# Reshaping a nanobody against an immunity 52 family protein

The target was an immunity 52 family protein from Gammaproteobacteria, and the binder was a 114-residue nanobody.

Target sequence: MRFEDGGALVAAIPDVKPIVIRVIQLAVELWPELDWCVLAPKDHYLRTKVFKDRQTVGWVGFCPHVLRAGDFPSADQLIDIPKRGTLIVSCPQVMDEGKRADVQRVAEIDIKLAELGYLPLFMN

Starting design: DVQLQESGGGLVQAGGSLRLSCAASGSTLSINLGGWWRQAPGKEREFVARIIYLGFTKLADSVKGRFTISIDSAENTLALQMNRLKPEDTAVYYCFAFARGKYWGQGTQVTVSS

In silico complex, binder last:
């Protein structure tokens, strides 16, 4: 799942974060075969990913593994999805791929996921 | 199979400088994430520095302000500039890279005499 013209339009919507979290959570719960689901700015996929041929956590991403909060100090939230994995909220607001702090936060989460072996190759 | 090759190690007096380089053997490897770890005799391997191709860096507290890590995407090489070296920096320095998989170099000795 991606959005064009960055996160500026989505960021203007009050309380959009709980809505995005709930939508992704429902998608993960309704589709048992879903291995990875992420919401991120389009330009993040093109220009700001650490690993060009792997997935990314983006702003809000689903990881099919149980995660420990101590491993992810840069994450805003880790939300357990029982029997499925963890929903990761990387930034407290909508990720802005033009903002170095947001990109760095996502990068550090992606690096740690990759170190754990939890960041899959981007197969398509 | 891809291997990383370190160079630039050696003997230097305290306060001196060394520049380590790391290159993929026999081919060009696109380095997305690269770094340096070191191991002193009788100690566990410890983190020194890492960089991603976007320019974000992290350094261990013990080397902050003295070491600089860089990546040359065109040459596909990783470099560690080590300034104001101390005897405590004496170790074997290992390059690592994370691309499609994890790769480690064989190590280069850095010896800092007092």
């Amino acid at each position: 799942m991606r959005f064009e013209d960055g996160g500026a339009l989505v960021a203007a919507i009050p309380d959009v974060k709980p809505i995005v979290i709930r939508v992704i959570q429902l998608a993960v719960e309704l589709w048992p075969e879903l291995d990875w689901c992420v919401l991120a700015p389009k330009d993040h996929y093109l220009r700001t990913k650490v690993f060009k041929d792997r997935q990314t956590v983006g702003w809000v991403g689903f990881c099919p593994h149980v995660l420990r909060a101590g491993d992810f100090p840069s994450a805003d939230q880790l939300i357990d999805i029982p029997k499925r994995g963890t929903l990761i909220v990387s930034c407290p607001q909508v990720m802005d791929e033009g903002k170095r702090a947001d990109v760095q936060r996502v990068a550090e989460i992606d690096i740690k996921l990759a170190e754990l072996g939890y960041l899959p190759l981007f197969m398509n | 199979d891809v291997q990383l090759q370190e160079s630039g190690g050696g003997l230097v007096q305290a306060g001196g400088s060394l520049r380590l380089s790391c290159a993929a053997s026999g081919s060009t490897l696109s380095i997305n994430l690269g770094g340096w770890w070191r191991q002193a005799p009788g100690k566990e391997r410890e983190f020194v520095a890492r960089i991603i191709y976007l320019g974000f860096t992290k350094l261990a507290d013990s080397v902050k302000g003295r070491f600089t890590i860089s990546i040359d995407s065109a040459e596909n090489t990783l470099a560690l500039q080590m300034n104001r070296l101390k005897p405590e920096d004496t170790a074997v320095y290992y390059c690592f890279a994370f691309a499609r998989g994890k790769y480690w170099g064989q190590g280069t000795q850095v010896t800092v005499s007092s």

Structures and outcomes were computed rather than measured, with each effect judged by comparing the scores of predicted interfaces. Residues are numbered sequentially along each chain, not by an antibody scheme.

The starting design straddled a target loop and a neighbouring helix. Its Asn32 and Leu33 in CDR1 and Phe98 in CDR3 gathered around Phe51 of that loop. In CDR2, Ile52, Tyr53 and Leu54 followed the target between Thr48 and Lys52, while Phe56 lay on the helix and Arg50 formed a salt bridge with target Glu108. In CDR3, Arg100 paired with target Asp53, and Lys102 hydrogen-bonded to the backbone of target Glu115.

## 1. Positions 52 and 101

With leucine in place of Ile52 and arginine in place of Gly101, the variant ranked worse than the starting design, which remained the parent sequence. Ile52 had rested against target Val50 and Ile111, while Gly101 only grazed target Arg54. The variant could not be placed reliably, so repulsion between the new arginine and Arg54 is only a possibility.

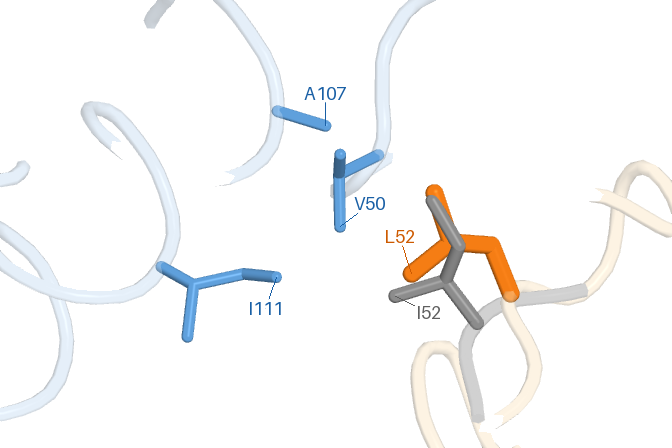
Leucine in place of Ile52, with the old side chain gray, the new one orange, and target Val50, Ala107 and Ile111 blue. The close-ups each come from a single predicted structure, whose polar contacts are dashed; only those that persist from model to model count as bonds in the text.

## 2. Positions 32 and 100

Aspartate in place of Asn32, together with threonine in place of Arg100, ranked better and gave a new parent sequence. Asp32 stayed against target Phe51 and added a hydrogen bond to the backbone of target Lys52. Thr100 gave up the salt bridge to target Asp53 but kept the backbone hydrogen bond to target Arg54, suggesting that the charge pair was dispensable. Binder Arg50 also gained contact with target Ile111. Neither mutation can take the credit alone.

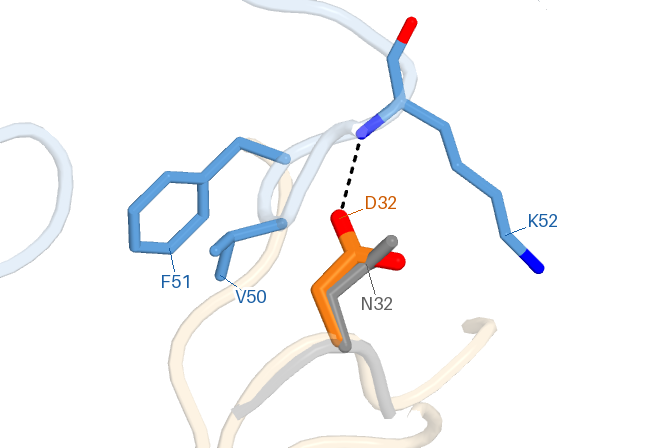
Aspartate in place of Asn32, beside target Val50, Phe51 and Lys52.

## 3. Positions 55 and 98

A variant carrying threonine in place of Gly55 and tyrosine in place of Phe98 was far inferior by the score. Gly55 had merely brushed the target's Arg100, whereas Phe98 sat among target Phe51, Arg54 and Ala114. No dependable arrangement emerged, but an added hydroxyl may be hard to accommodate in that largely nonpolar spot.

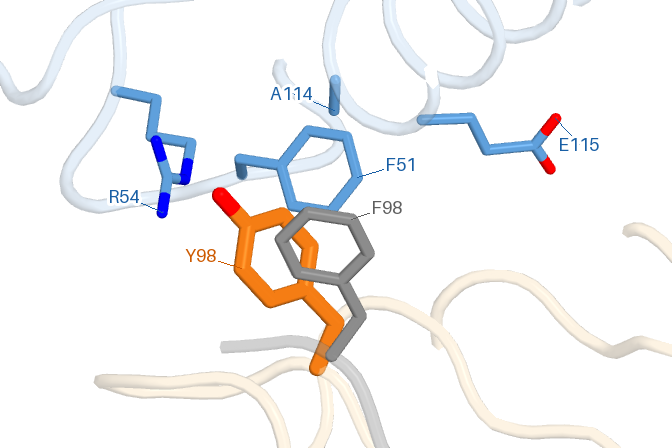
Tyrosine in place of Phe98, overlaid on the parent's pose near target Phe51, Arg54 and Ala114.

## 4. Positions 32 and 33

Putting tyrosine in place of Asp32 and lysine in place of Leu33 made the design rank worse. Both original residues had touched target Phe51, and Leu33 also reached target Ile111. The new geometry was uncertain. Plausibly, a charge suited that hydrophobic patch poorly, or the ring could not reproduce the aspartate's hydrogen bond.

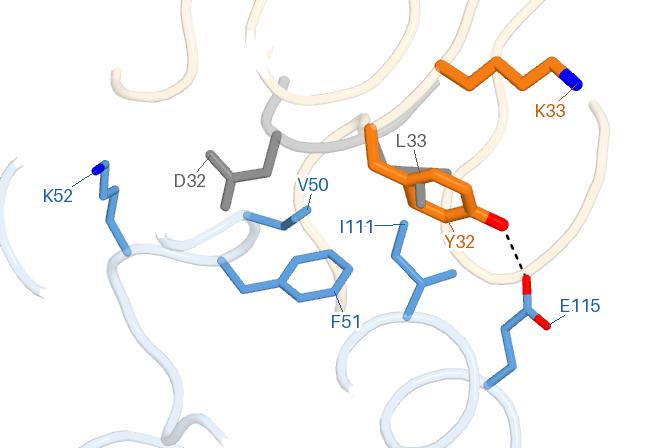
Tyrosine in place of Asp32 and lysine in place of Leu33, with target Phe51, Lys52 and Ile111.

## 5. Positions 53, 55 and 101

Asparagine in place of Tyr53, glutamine in place of Gly55 and valine in place of Gly101 together ranked far worse. Tyr53 had lain along target Lys49, Val50 and Lys52 and hydrogen-bonded to the Lys49 backbone, while the glycines hardly met the target. Loss of the ring is the natural suspect, although there was no trustworthy complex to inspect.

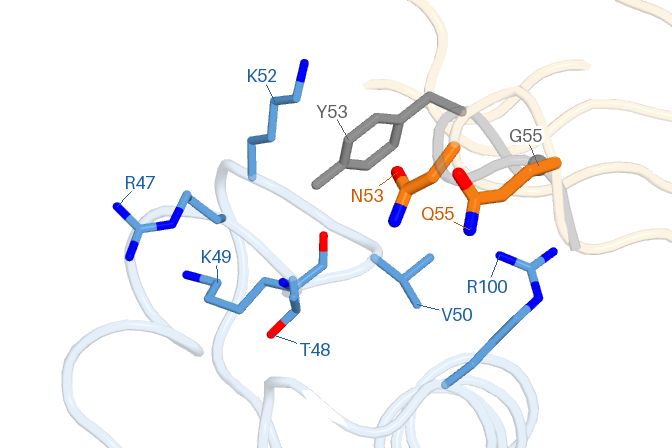
Asparagine in place of Tyr53 and glutamine in place of Gly55, overlaid on the parent's pose near target Lys49, Val50, Lys52 and Arg100.

## 6. Positions 32, 52 and 55

With asparagine in place of Asp32, threonine in place of Ile52 and leucine in place of Gly55, the variant was superior by the score and became the parent sequence. The restored Asn32 kept the hydrogen bond to the target's Lys52 backbone and touched both Val50 and Phe51, so that bond needed no negative charge. Thr52, branched like isoleucine, still met target Val50.

Leu55 only skimmed the target's Arg100, but neighbouring Leu54 gained a backbone hydrogen bond to it. Replacing a flexible glycine may have steadied the CDR2 turn, though the three effects cannot be separated.

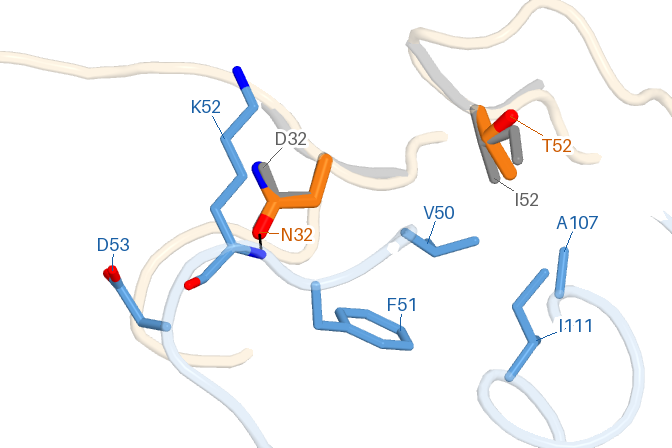
Asparagine in place of Asp32 and threonine in place of Ile52, with target Val50, Phe51, Lys52 and Ile111.

## 7. Positions 55 and 56

Phenylalanine in place of Leu55 and tyrosine in place of Phe56 ranked worse. Position 55 stayed peripheral, while Tyr56 kept the contacts with target Arg100, Val103 and Gln104 but lost Ala107. The hydrogen bonds from binder Ser30 to target Lys52 and from binder Leu54 to target Arg100 also disappeared, as did the packing of Tyr53 against target Lys49. The loops seem to have seated less snugly.

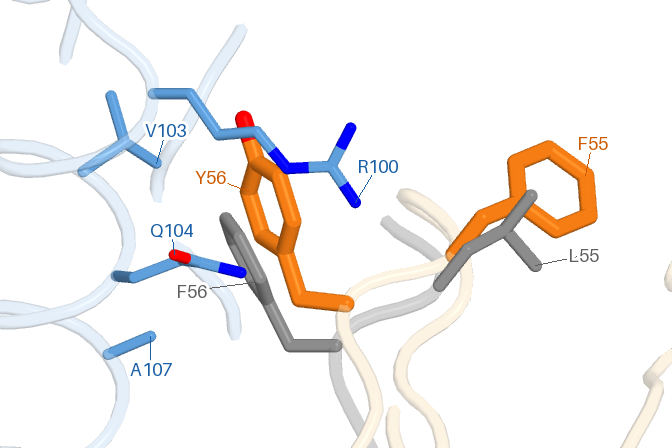
Tyrosine in place of Phe56 and phenylalanine in place of Leu55, against target Arg100, Val103, Gln104 and Ala107.

## 8. Positions 53 and 56

The pairing of valine in place of Tyr53 with leucine in place of Phe56 proved far inferior by the score. It removed one ring from the target loop and another from the helix, and the nanobody found no convincing position. Smaller aliphatic side chains apparently could not cover the same surfaces.

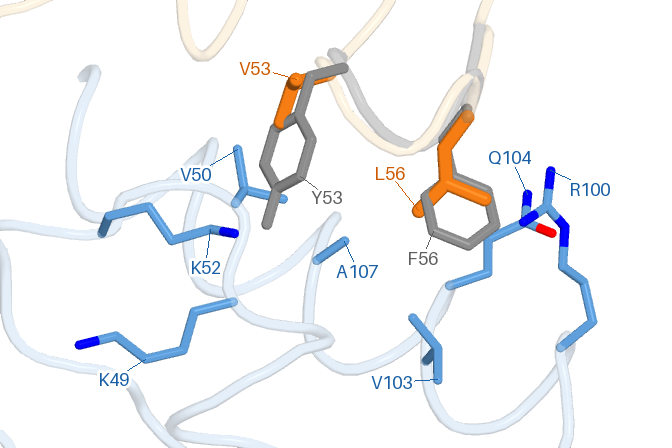
Leucine in place of Phe56 and valine in place of Tyr53, with target Lys49, Val50, Val103 and Gln104.

## 9. Positions 30 and 55

With alanine in place of Ser30 and phenylalanine in place of Leu55, the design ranked worse. Lacking a hydroxyl, Ala30 lost the hydrogen bond to target Lys52 and made no consistent contact. Phe55 still only brushed the target's Arg100, and binder Tyr53 no longer lay against target Lys49. Both Phe55 variants lost that contact, so the missing serine may not be the whole explanation.

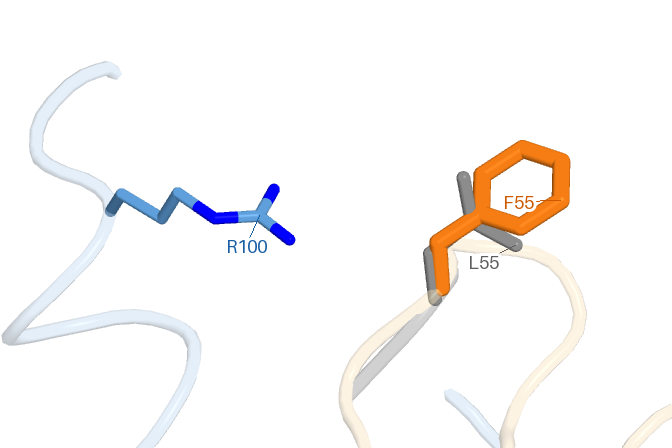
Phenylalanine in place of Leu55, beside target Arg100.

## 10. Positions 56 and 100

Tryptophan in place of Phe56, combined with tyrosine in place of Thr100, was inferior by the score. Tyr100 leaned on target Asp53 and Leu121 and made a backbone hydrogen bond to Arg54, all of which the threonine touched only lightly in this parent. Trp56, however, lost target Ala107, and the binder's Leu54 hydrogen bond and Tyr53 packing against Lys49 went too. The resemblance to variant 7 suggests that enlarging Phe56 disturbed CDR2.

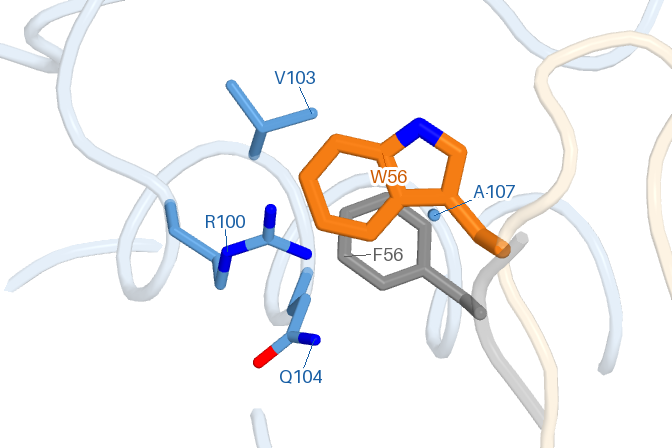
Tryptophan in place of Phe56, against target Arg100, Val103, Gln104 and Ala107.

## 11. Positions 33 and 54

A variant with methionine in place of Leu33 and glutamine in place of Leu54 ranked far worse. Met33 preserved the contacts with target Phe51 and Ile111. Gln54 hydrogen-bonded to the backbone of target Thr48, but gave up leucine's packing there and its backbone bond to target Arg100. Binder Ser30 also lost its hydrogen bond. The contacts point toward position 54, where a polar bond seems a poor exchange for nonpolar packing, but methionine may have contributed.

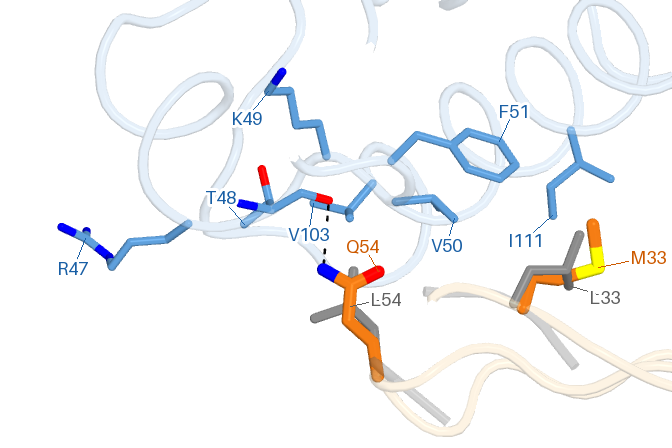
Glutamine in place of Leu54 and methionine in place of Leu33, with target Thr48, Phe51 and Ile111.

## 12. Positions 99 and 100

Leucine in place of Ala99 and valine in place of Thr100 ranked better, and both entered the parent sequence. Valine resembles threonine with a methyl replacing the hydroxyl. It settled against target Asp53 and made the backbone hydrogen bond to target Arg54, where threonine's contacts had been faint. Position 99 had no persistent target contact before or after, so any contribution from it was presumably through loop shape.

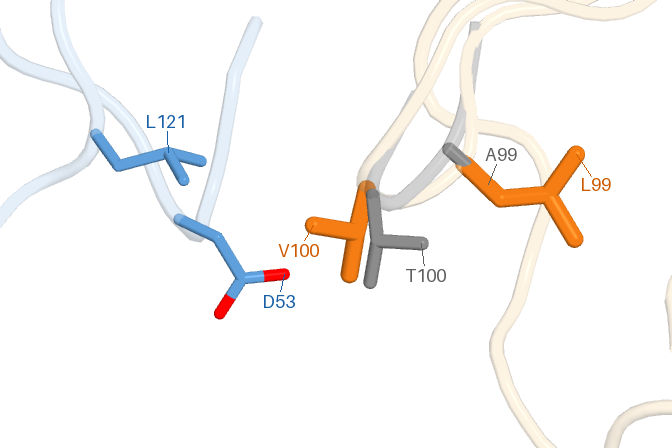
Valine in place of Thr100 and leucine in place of Ala99, with target Asp53 and Leu121.

## 13. Positions 32 and 99

With aspartate in place of Asn32 and threonine in place of Leu99, the variant ranked about level, and the parent sequence was kept. Asp32 retained the existing contacts, touched target Val50 and added a salt bridge to target Lys52. Thr99 stayed off the target, but binder Val100 lost its contact with Asp53. Gain and loss may have cancelled, or the salt bridge may have been worth little.

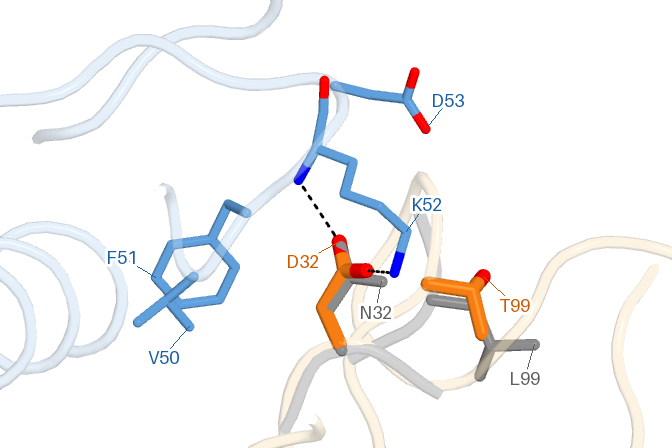
Aspartate in place of Asn32 and threonine in place of Leu99, with target Val50, Phe51, Lys52 and Asp53.

## 14. Positions 54, 98 and 100

Tyrosine in place of Leu54, leucine in place of Phe98 and leucine in place of Val100 gave a variant far inferior by the score. The original residues had fitted against target Thr48, Phe51 with Ala114, and Asp53, respectively. With three sites reshaped and no reliable placement, the contacts could not identify the cause.

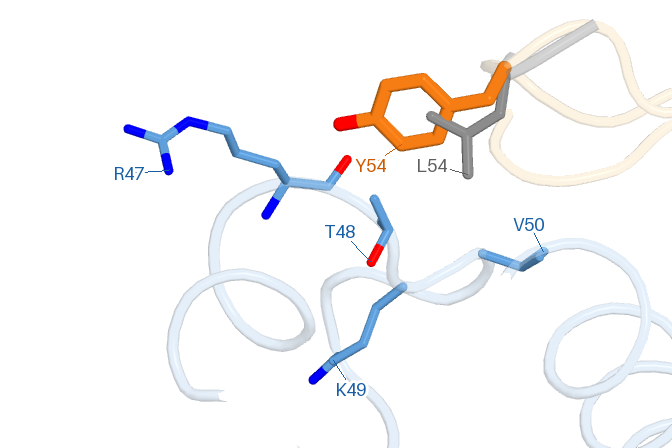
Tyrosine in place of Leu54, overlaid on the parent's pose near target Arg47, Thr48, Lys49 and Val50.

## 15. Positions 32 and 99

Introducing alanine in place of Asn32 and tyrosine in place of Leu99 left the design ranking far worse. Asn32 had contacted target Phe51 and Lys52 and hydrogen-bonded to the latter's backbone, which a methyl side chain cannot do. Tyrosine might also have distorted CDR3, but the complex was too uncertain to tell.

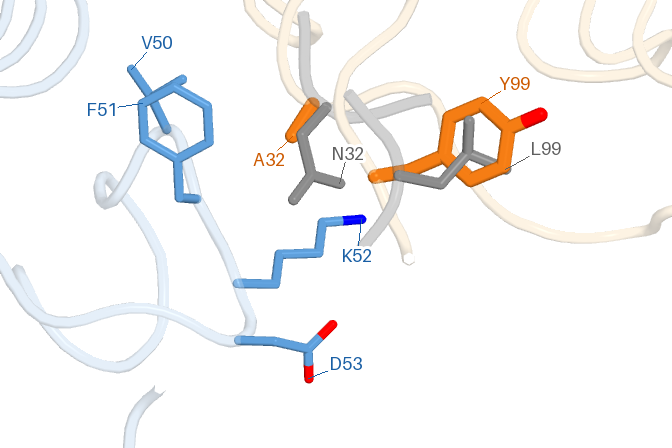
Alanine in place of Asn32 and tyrosine in place of Leu99, overlaid on the parent's pose near target Phe51, Lys52 and Asp53.

## 16. Positions 50 and 56

Asparagine in place of Arg50, alongside serine in place of Phe56, ranked far worse. Arg50 had leaned on target Ile111, and Phe56 had covered the same helix between Arg100 and Ala107. Short polar side chains probably left that face uncovered, consistent with the lack of a well-defined complex.

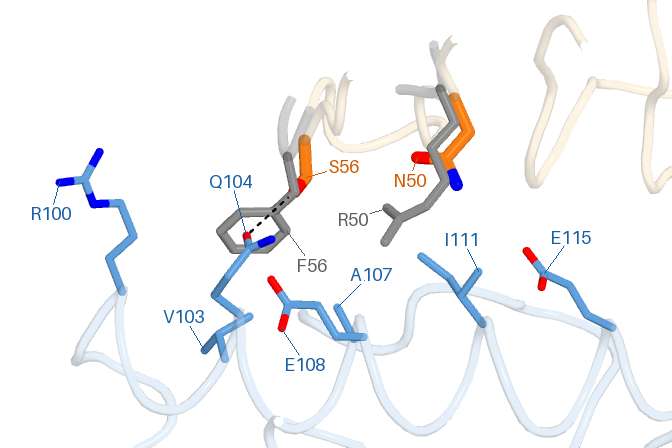
Serine in place of Phe56 and asparagine in place of Arg50, with target Val103, Ala107, Glu108 and Ile111.

## 17. Positions 53 and 56

With valine in place of Tyr53 and glutamate in place of Phe56, the variant was far inferior by the score. As in variant 8, both rings were gone and the orientation was unresolved. Glutamate could in principle pair with the target's Arg100, but nothing suggested that charge could compensate for the lost aromatic surface.

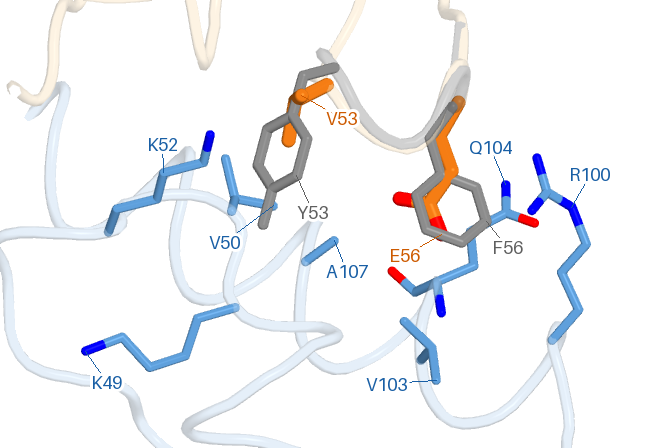
Glutamate in place of Phe56 and valine in place of Tyr53, overlaid on the parent's pose near target Lys49, Val50, Arg100 and Val103.

## 18. Positions 53 and 54

Proline in place of Tyr53 and glycine in place of Leu54 ranked far worse. These mutations removed the side chains lying along target Thr48, Lys49, Val50 and Lys52. Proline restricts a backbone and glycine loosens it, so the turn may also have changed, though no credible placement was available to show this.

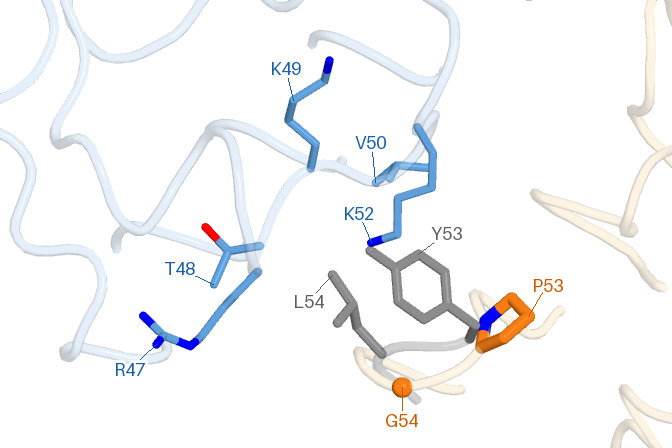
Proline in place of Tyr53 and glycine in place of Leu54, with target Thr48, Lys49, Val50 and Lys52.

## 19. Positions 32, 50 and 98

The combination of tyrosine in place of Asn32, proline in place of Arg50 and alanine in place of Phe98 was far inferior by the score. It altered two residues around target Phe51 and one against target Ile111, and proline could have strained the strand leading into CDR2. The predicted arrangement was too doubtful to apportion blame.

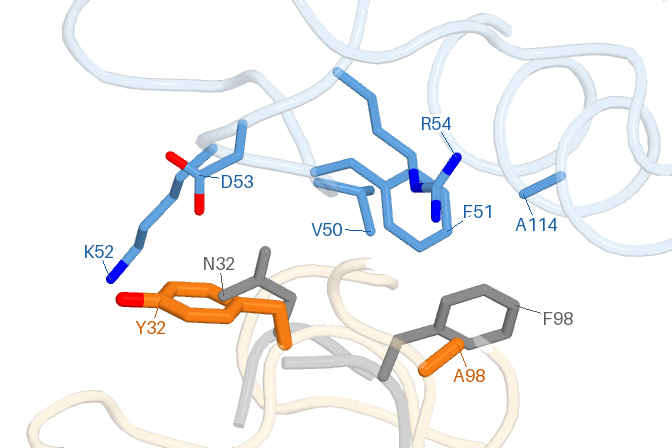
Tyrosine in place of Asn32 and alanine in place of Phe98, overlaid on the parent's pose near target Phe51, Lys52 and Ala114.

## The final design and what the target wants

The best design overall was variant 12: DVQLQESGGGLVQAGGSLRLSCAASGSTLSINLGGWWRQAPGKEREFVARITYLLFTKLADSVKGRFTISIDSAENTLALQMNRLKPEDTAVYYCFAFLVGKYWGQGTQVTVSS

It differed from the start by Thr52, Leu55, Leu99 and Val100 and ranked far better, although its interface was predicted with only moderate confidence.

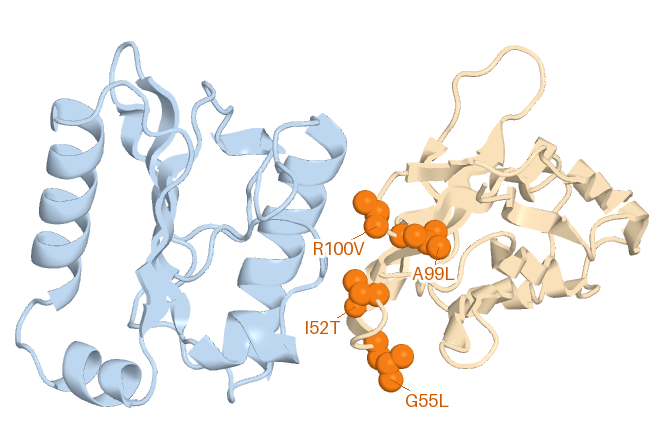
The whole final complex, with the target pale blue, the binder pale orange and side chains that differ from the start as orange spheres.

The predictions favor a binder that surrounds target Phe51 with nonpolar side chains, here Leu33 and Phe98, and hydrogen-bonds to the same loop through Ser30 and an asparagine or aspartate at 32. In CDR2 they favor tyrosine at 53 along the loop, leucine at 54 against target Thr48 and phenylalanine at 56 on the helix, with Arg50 reaching target Ile111. Compact branched residues suited positions 52 and 100, while the leucines at 55 and 99 came with improvements despite little direct contact.

The predictions argue against removing the CDR2 rings, enlarging Phe56, replacing Phe98, or putting polar or charged groups at 33 and 54. Salt bridges appeared to matter less than close packing and backbone hydrogen bonds. Because every variant combined mutations, these preferences at individual positions remain inferences.